Biochemist: Which surface of the target does this nanobody cover? The target is an alanine racemase N-terminal domain-containing protein from Pseudomonadota, possibly just one domain of it.

Target sequence: MELFQVIHSVDRPKVAQTIARLAQEMGHCPEVFLQINTGEEPQKAGVMPSEADAFVAEARALDLPLRGLMCIPPVEEEPSLHFALLAKIAERNGLSGLSMGMSGDFESAIALGATHIRVGSAIFGERAYG

Starting nanobody: QVQLAETGGGLVQPGGARTLSCAASESILFFGIVGWYRQAPGKPRELVAEIFRGGSKLYGDSLKGRFTISRDNAANTVNLQMNNLAPEDTALYYCNALIGIGRRGVFYWGQGTQVTVSS

Co-folded model of the target and the binder:
């Protein structure tokens, strides 16, 4: 199996704004996924689920090539709840892409409808299975 | 199978207040979302409020700060406090919850409770 696609994680509005500026300067932008903090852990990356709709709207206003949403569920919690939450938010925002990172168990993400799998921890350099 | 039971509906005068309660057959501590929705006759169902497992809240745009969602862990309920009710708030109010079952999340709906605001 070979992974060719970079997974892009945008975890807050300032990062989205910076990417939009850099993409304009470079004349292109890879597809982006917005990271949602489905675990609601203040020290972790991603916007809170309650802020997700506003975050999607901002990304669209910035003309980012928005593909979908991403989450990394807490290691010690049931991953299915986090993926279902992510999928619900994506659906009500008209997004079809779901990138779900899981420590050691991507079968649950695929079973819940993940379209992209995060491999490793690198930002902007990580390939995705597509 | 998770069951959700709404209570607290009924007839209320304009300007009045009412608290709806959503009781669950399973512990609400493990629900990812509990939400209140409403549907008035001839209108689409709309979001009233959601409370997420970590305690953050989202309210529908049309409520103008008159409604408050809260979680009562001791009673195992999610409550909707409605203030300054008006005839446009007349609707069937539904509780909705996301719960993890095995390796999947499942959404459940209650049967609804009617709130009628009369002049």
């Amino acid at each position: 199996m070979e992974l060719f696609q970079v997974i892009h994680s945008v975890d807050r509005p300032k990062v989205a704004q910076t990417i939009a500026r850099l993409a304009q300067e470079m004349g292109h932008c890879p597809e982006v996924f917005l990271q949602i903090n489905t675990g609601e852990e203040p020290q972790k990356a991603g916007v809170m689920p309650s802020e997700a709709d506003a975050f999607v709207a901002e990304a669209r206003a910035l003309d980012l090539p928005l593909r979908g949403l991403m989450c990394i569920p807490p290691v010690e919690e049931e991953p299915s709840l986090h993926f279902a939450l992510l999928a619900k938010i994506a659906e009500r925002n008209g997004l079809s892409g779901l990138s779900m990172g899981m420590s050691g168990d991507f079968e649950s993400a695929i079973a819940l409808g993940a379209t992209h799998i995060r491999v490793g921890s690198a930002i902007f350099g990580e390939r995705a299975y597509g | 199978q998770v069951q959700l039971a709404e209570t607290g509906g009924g007839l209320v005068q304009p300007g009045g207040a009412r608290t709806l309660s959503c009781a669950a057959s399973e512990s609400i501590l493990f629900f990812g979302i509990v939400g209140w929705y409403r549907q008035a006759p001839g209108k689409p169902r709309e979001l009233v409020a959601e409370i997420f497992r970590g305690g953050s809240k989202l309210y529908g745009d049309s409520l103008k700060g008159r409604f408050t969602i809260s979680r009562d862990n001791a009673a195992n309920t999610v409550n909707l406090q409605m203030n300054n009710l008006a005839p446009e708030d007349t609707a069937l109010y539904y509780c909705n919850a996301l719960i993890g079952i095995g390796r999947r999340g499942v959404f459940y709906w209650g049967q609804g409770t009617q709130v009628t605001v009369s002049s």

Structural biologist: A largely helical patch, where target Leu81, Ala84 and Leu85 lie among charged residues such as Glu40, Glu77, Lys88 and Arg92. Numbering is sequential along each chain, not an antibody scheme. All structures and binding effects here are computed, and none is measured.

Biochemist: What does binder Gly32 to Glu do in CDR1?

Structural biologist: Predicted binding is sharply reduced. Glycine only grazes target Leu81, and the mutant cannot be placed reliably. A larger, charged side chain may fit poorly beside that leucine.

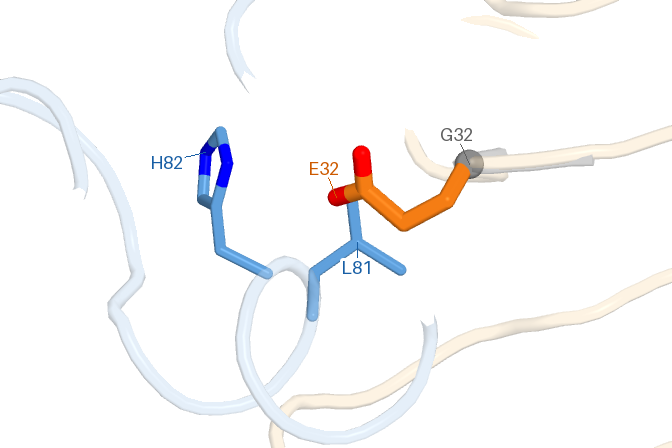
Gly32 to Glu near target Leu81 and His82, with the old side chain gray, the new orange and target residues blue. Here and below, any dashes link polar atoms that lie close in one sampled model; the text goes by what most predictions agree on, which may be fewer bonds.

Biochemist: And Arg103 to Thr in CDR3?

Structural biologist: Predicted binding is essentially unchanged. Arginine skims target Pro79, Ser80 and Leu112; threonine rests against Leu112 without apparent benefit. The starting design remains the incumbent.

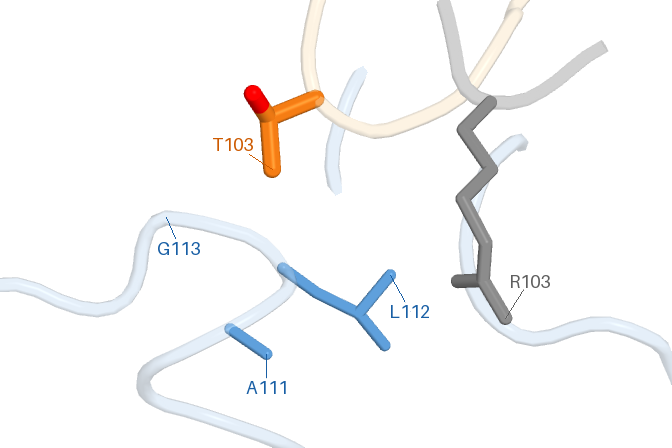
Arg103 to Thr beside target Ala111, Leu112 and Gly113.

Biochemist: Lys57 to Ser in CDR2?

Structural biologist: The modelled interaction holds steady. Either residue only brushes target Ser50, so little seems at stake.

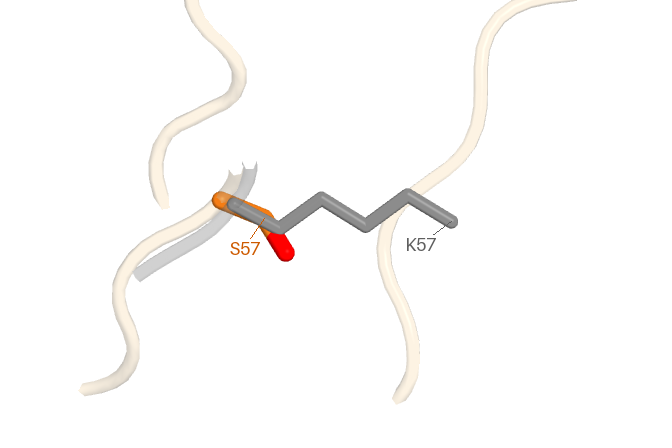
Lys57 to Ser, with no target residue near enough to draw.

Biochemist: What about its neighbour, Ser56 to Ile?

Structural biologist: That is expected to hurt badly. Serine hydrogen-bonds to target Glu40, which isoleucine's side chain cannot do. That loss, or the added bulk, may explain why no dependable binding arrangement emerges.

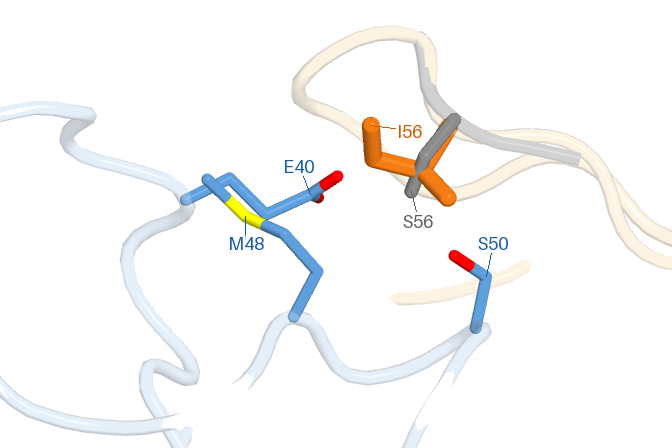
Ser56 to Ile beside target Glu40, Met48 and Ser50.

Biochemist: How does Leu98 to Asn fare in CDR3?

Structural biologist: The modelled interaction gets much weaker. Leucine nestles against target Leu81, Ala84 and Leu85, whereas the mutant's placement is uncertain. A polar amide probably covers this greasy patch poorly.

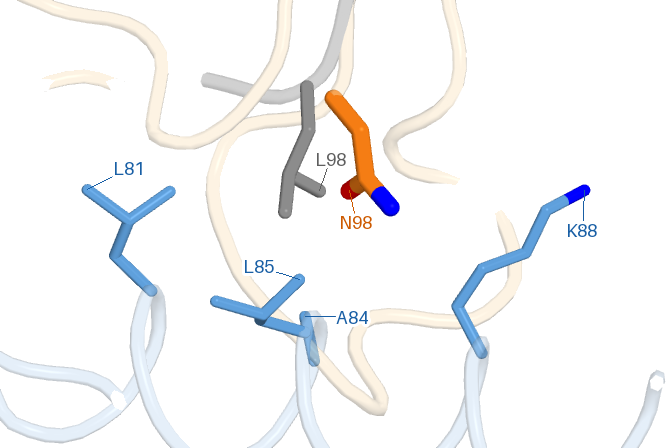
Leu98 to Asn among target Leu81, Ala84, Leu85 and Lys88.

Biochemist: Back in CDR2, Phe52 to Leu?

Structural biologist: It is far inferior by the score. The ring lies against target Pro49, Ser50 and Leu85, and leucine yields no trustworthy complex. Being hydrophobic is apparently not enough here.

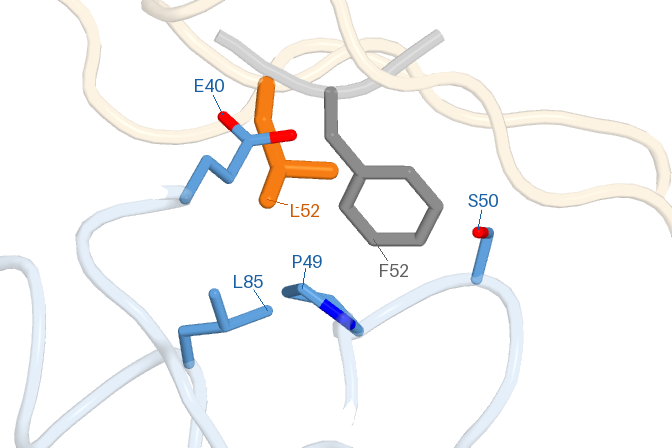
Phe52 to Leu near target Glu40, Pro49, Ser50 and Leu85.

Biochemist: And Phe52 to Trp?

Structural biologist: Predicted binding hardly moves, so phenylalanine stays. Tryptophan keeps target Pro49 and Leu85 and reaches Thr38, Glu40 and Ile89. Binder Gly55 gains a backbone hydrogen bond to target Glu40, and binder Ser56 meets Pro49, but binder Glu50 loses its salt bridge to target Arg92. These changes may cancel.

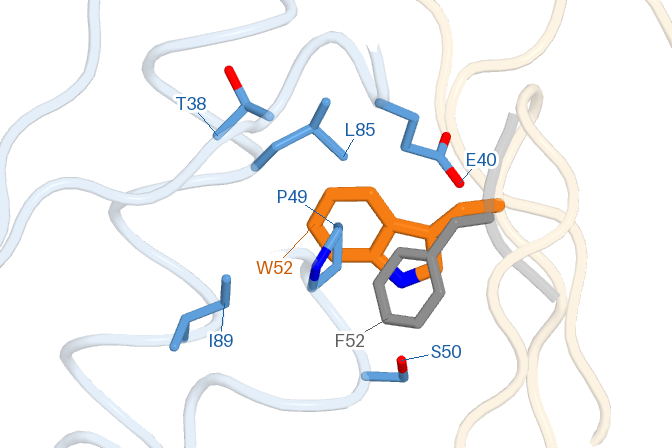
Phe52 to Trp among target Thr38, Glu40, Pro49, Leu85 and Ile89.

Biochemist: What happens with Gly105 to Pro in CDR3?

Structural biologist: Predicted binding is improved, and this mutant becomes the incumbent. Glycine scarcely reaches target Ser80 and Ala84; proline presses against both, plus Leu81 and Leu112. Binder Arg103 also gains packing and a salt bridge with target Glu78. The ring plausibly fills space and steadies the loop.

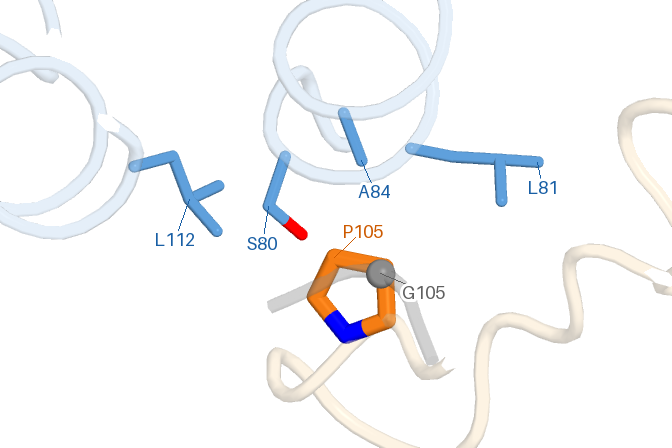
Gly105 to Pro beside target Ser80, Leu81, Ala84 and Leu112.

Biochemist: On that background, Arg103 to Lys?

Structural biologist: It is about level by the score and is not kept. Lysine retains the charge but loses the bridge and packing with target Glu78, while binder Asn96 loses a hydrogen bond to target Lys88. The contacts don't explain why this costs so little.

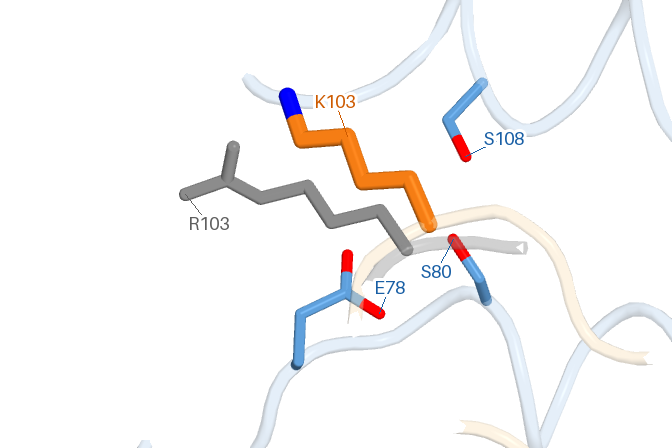
Arg103 to Lys near target Glu78, Ser80 and Ser108.

Biochemist: How about Phe52 to His?

Structural biologist: Predicted binding is greatly reduced, with no reliable placement. Histidine is aromatic but smaller and more polar, so target Pro49 and Leu85 seem to favor a large, mostly nonpolar ring.

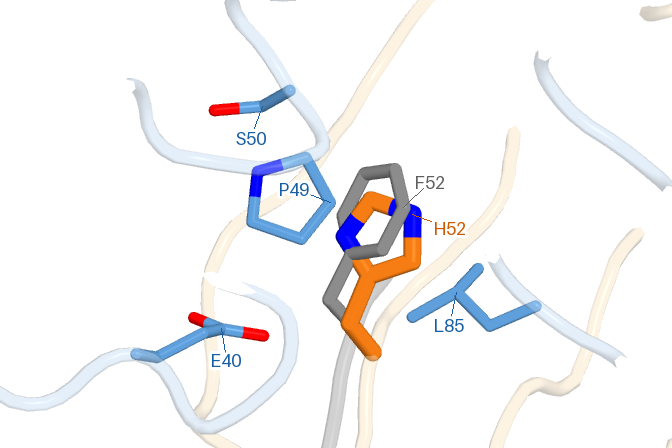
Phe52 to His near target Glu40, Pro49, Ser50 and Leu85.

Biochemist: Leu58 to Asn, also in CDR2?

Structural biologist: The modelled interaction gets stronger, so Asn58 joins Pro105 in the incumbent. Leucine merely skirts target Ser50, Asp53 and Arg92; asparagine sits against Ser50 and hydrogen-bonds to Asp53. An amide seems to suit this polar spot, even though binder Glu50 now lies near the similarly charged target Asp53.

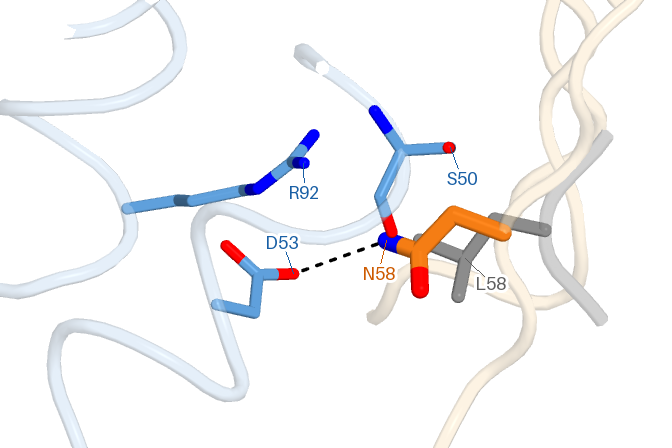
Leu58 to Asn beside target Ser50, Asp53 and Arg92.

Biochemist: In the same loop, Arg53 to Ser?

Structural biologist: Predicted binding is about the same, and arginine stays. Serine gives up the salt bridge to target Glu77 and only grazes Glu40. Binder Asn58 and Arg103 lose hydrogen bonds to target Asp53 and Ser80 respectively, while binder Ser56 gains a backbone hydrogen bond to Glu40.

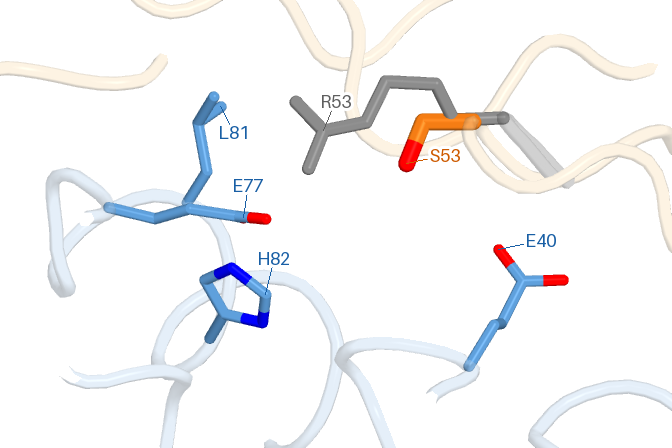
Arg53 to Ser near target Glu40, Glu77, Leu81 and His82.

Biochemist: What does Arg103 to Lys do now that Asn58 is present?

Structural biologist: It is expected to make little difference. Both residues lean on target Glu78 and hydrogen-bond through the backbone to target Ser80.

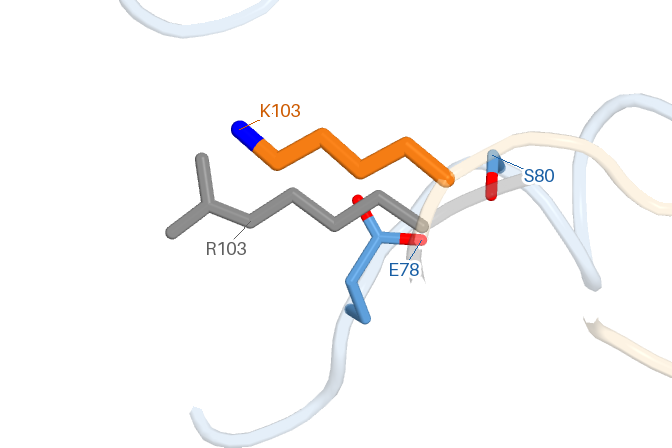
Arg103 to Lys beside target Glu78 and Ser80.

Biochemist: And Arg103 to Asn?

Structural biologist: Another near tie by the score, leaving the incumbent in place. Asparagine preserves those same contacts, which suggests that positive charge is dispensable here.

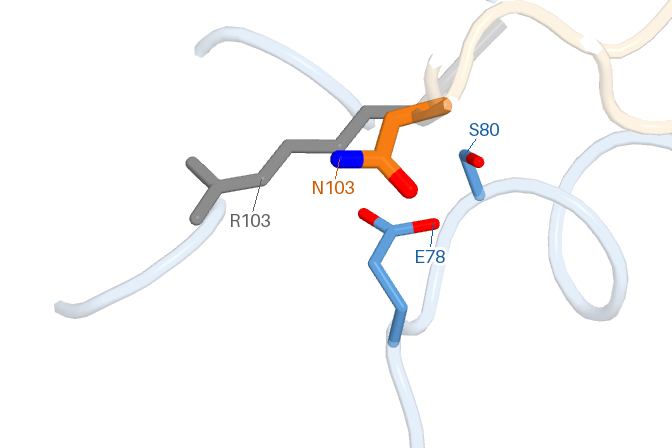
Arg103 to Asn beside target Glu78 and Ser80.

Biochemist: What of Arg53 to Leu?

Structural biologist: Predicted binding is reduced. Leucine loses the bridge to target Glu77 and hardly meets Glu40. Binder Ser56 trades a hydrogen bond to target Ser50 for a backbone one to Glu40, and binder Asn58 loses its bond to target Asp53. Since serine is tolerated without the bridge, the trouble may be a greasy side chain near acidic residues.

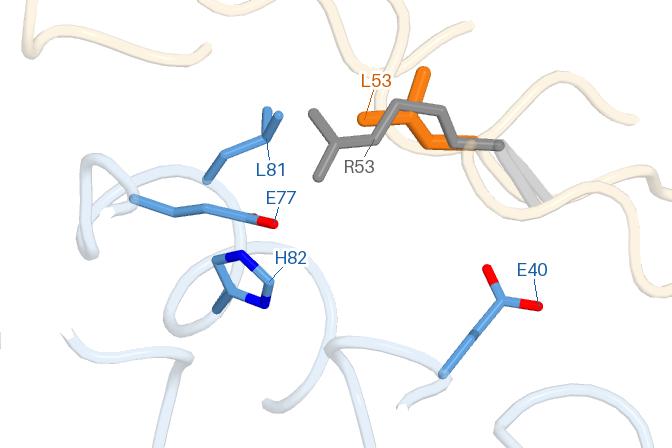
Arg53 to Leu near target Glu40, Glu77, Leu81 and His82.

Biochemist: Gly100 to Leu in CDR3?

Structural biologist: That substitution is expected to help, and it is carried forward. Glycine makes only glancing contact with target Leu81, while leucine settles against both Leu81 and Glu78. Binder Pro105 stops packing against Leu81, but the new coverage presumably outweighs that.

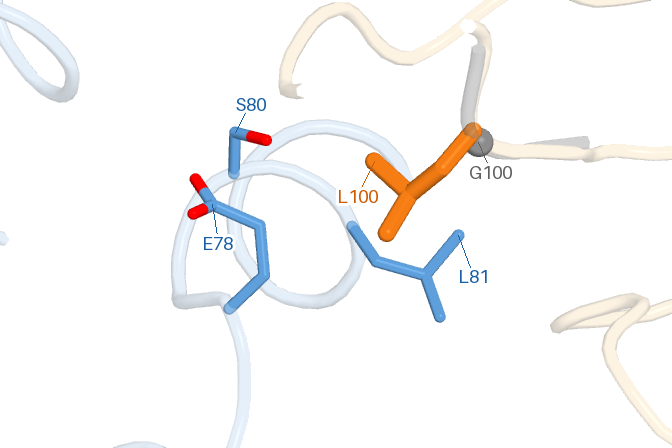
Gly100 to Leu beside target Glu78, Ser80 and Leu81.

Biochemist: And Gly54 to Arg in CDR2?

Structural biologist: The modelled interaction is much the same, so glycine stays. Arginine keeps the backbone hydrogen bond to target Glu40 and adds packing there, a hydrogen bond to target Gly39's backbone and a salt bridge with target Glu77. Why these bring no gain is unclear from the contacts.

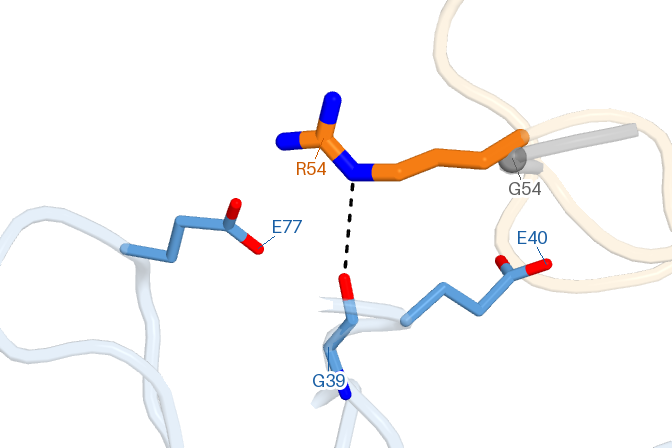
Gly54 to Arg beside target Gly39, Glu40 and Glu77.

Biochemist: Which design comes out best overall?

Structural biologist: The one combining Gly105 to Pro, Leu58 to Asn and Gly100 to Leu. It is far superior to the start by the score, and its interface is predicted with confidence.

Final nanobody: QVQLAETGGGLVQPGGARTLSCAASESILFFGIVGWYRQAPGKPRELVAEIFRGGSKNYGDSLKGRFTISRDNAANTVNLQMNNLAPEDTALYYCNALILIGRRPVFYWGQGTQVTVSS

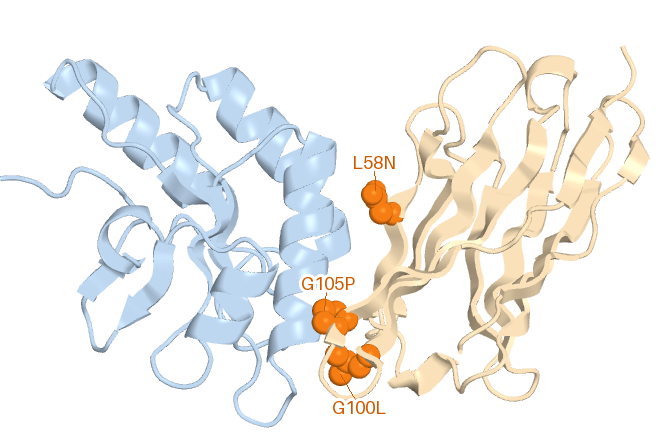
The final complex, target pale blue and binder pale orange, with side chains that differ from the start as orange spheres.

Biochemist: So what does this target want from a binder?

Structural biologist: The predictions favor nonpolar cover over target Leu81, Ala84, Leu85 and Leu112, supplied by binder Leu98, Leu100 and Pro105, with a large aromatic ring at position 52. Binder Ile33 and Phe107 also touch this patch, though no mutant tests them. At the polar margin, they favor small hydrogen-bonding side chains: binder Ser56 for target Glu40, and binder Asn58 for target Asp53.

Binder positions 54, 57 and 103 tolerate the substitutions tried, and an extra salt bridge need not improve predicted binding. The predictions argue against glutamate at binder position 32, leucine or histidine at 52, leucine at 53, isoleucine at 56 and asparagine at 98.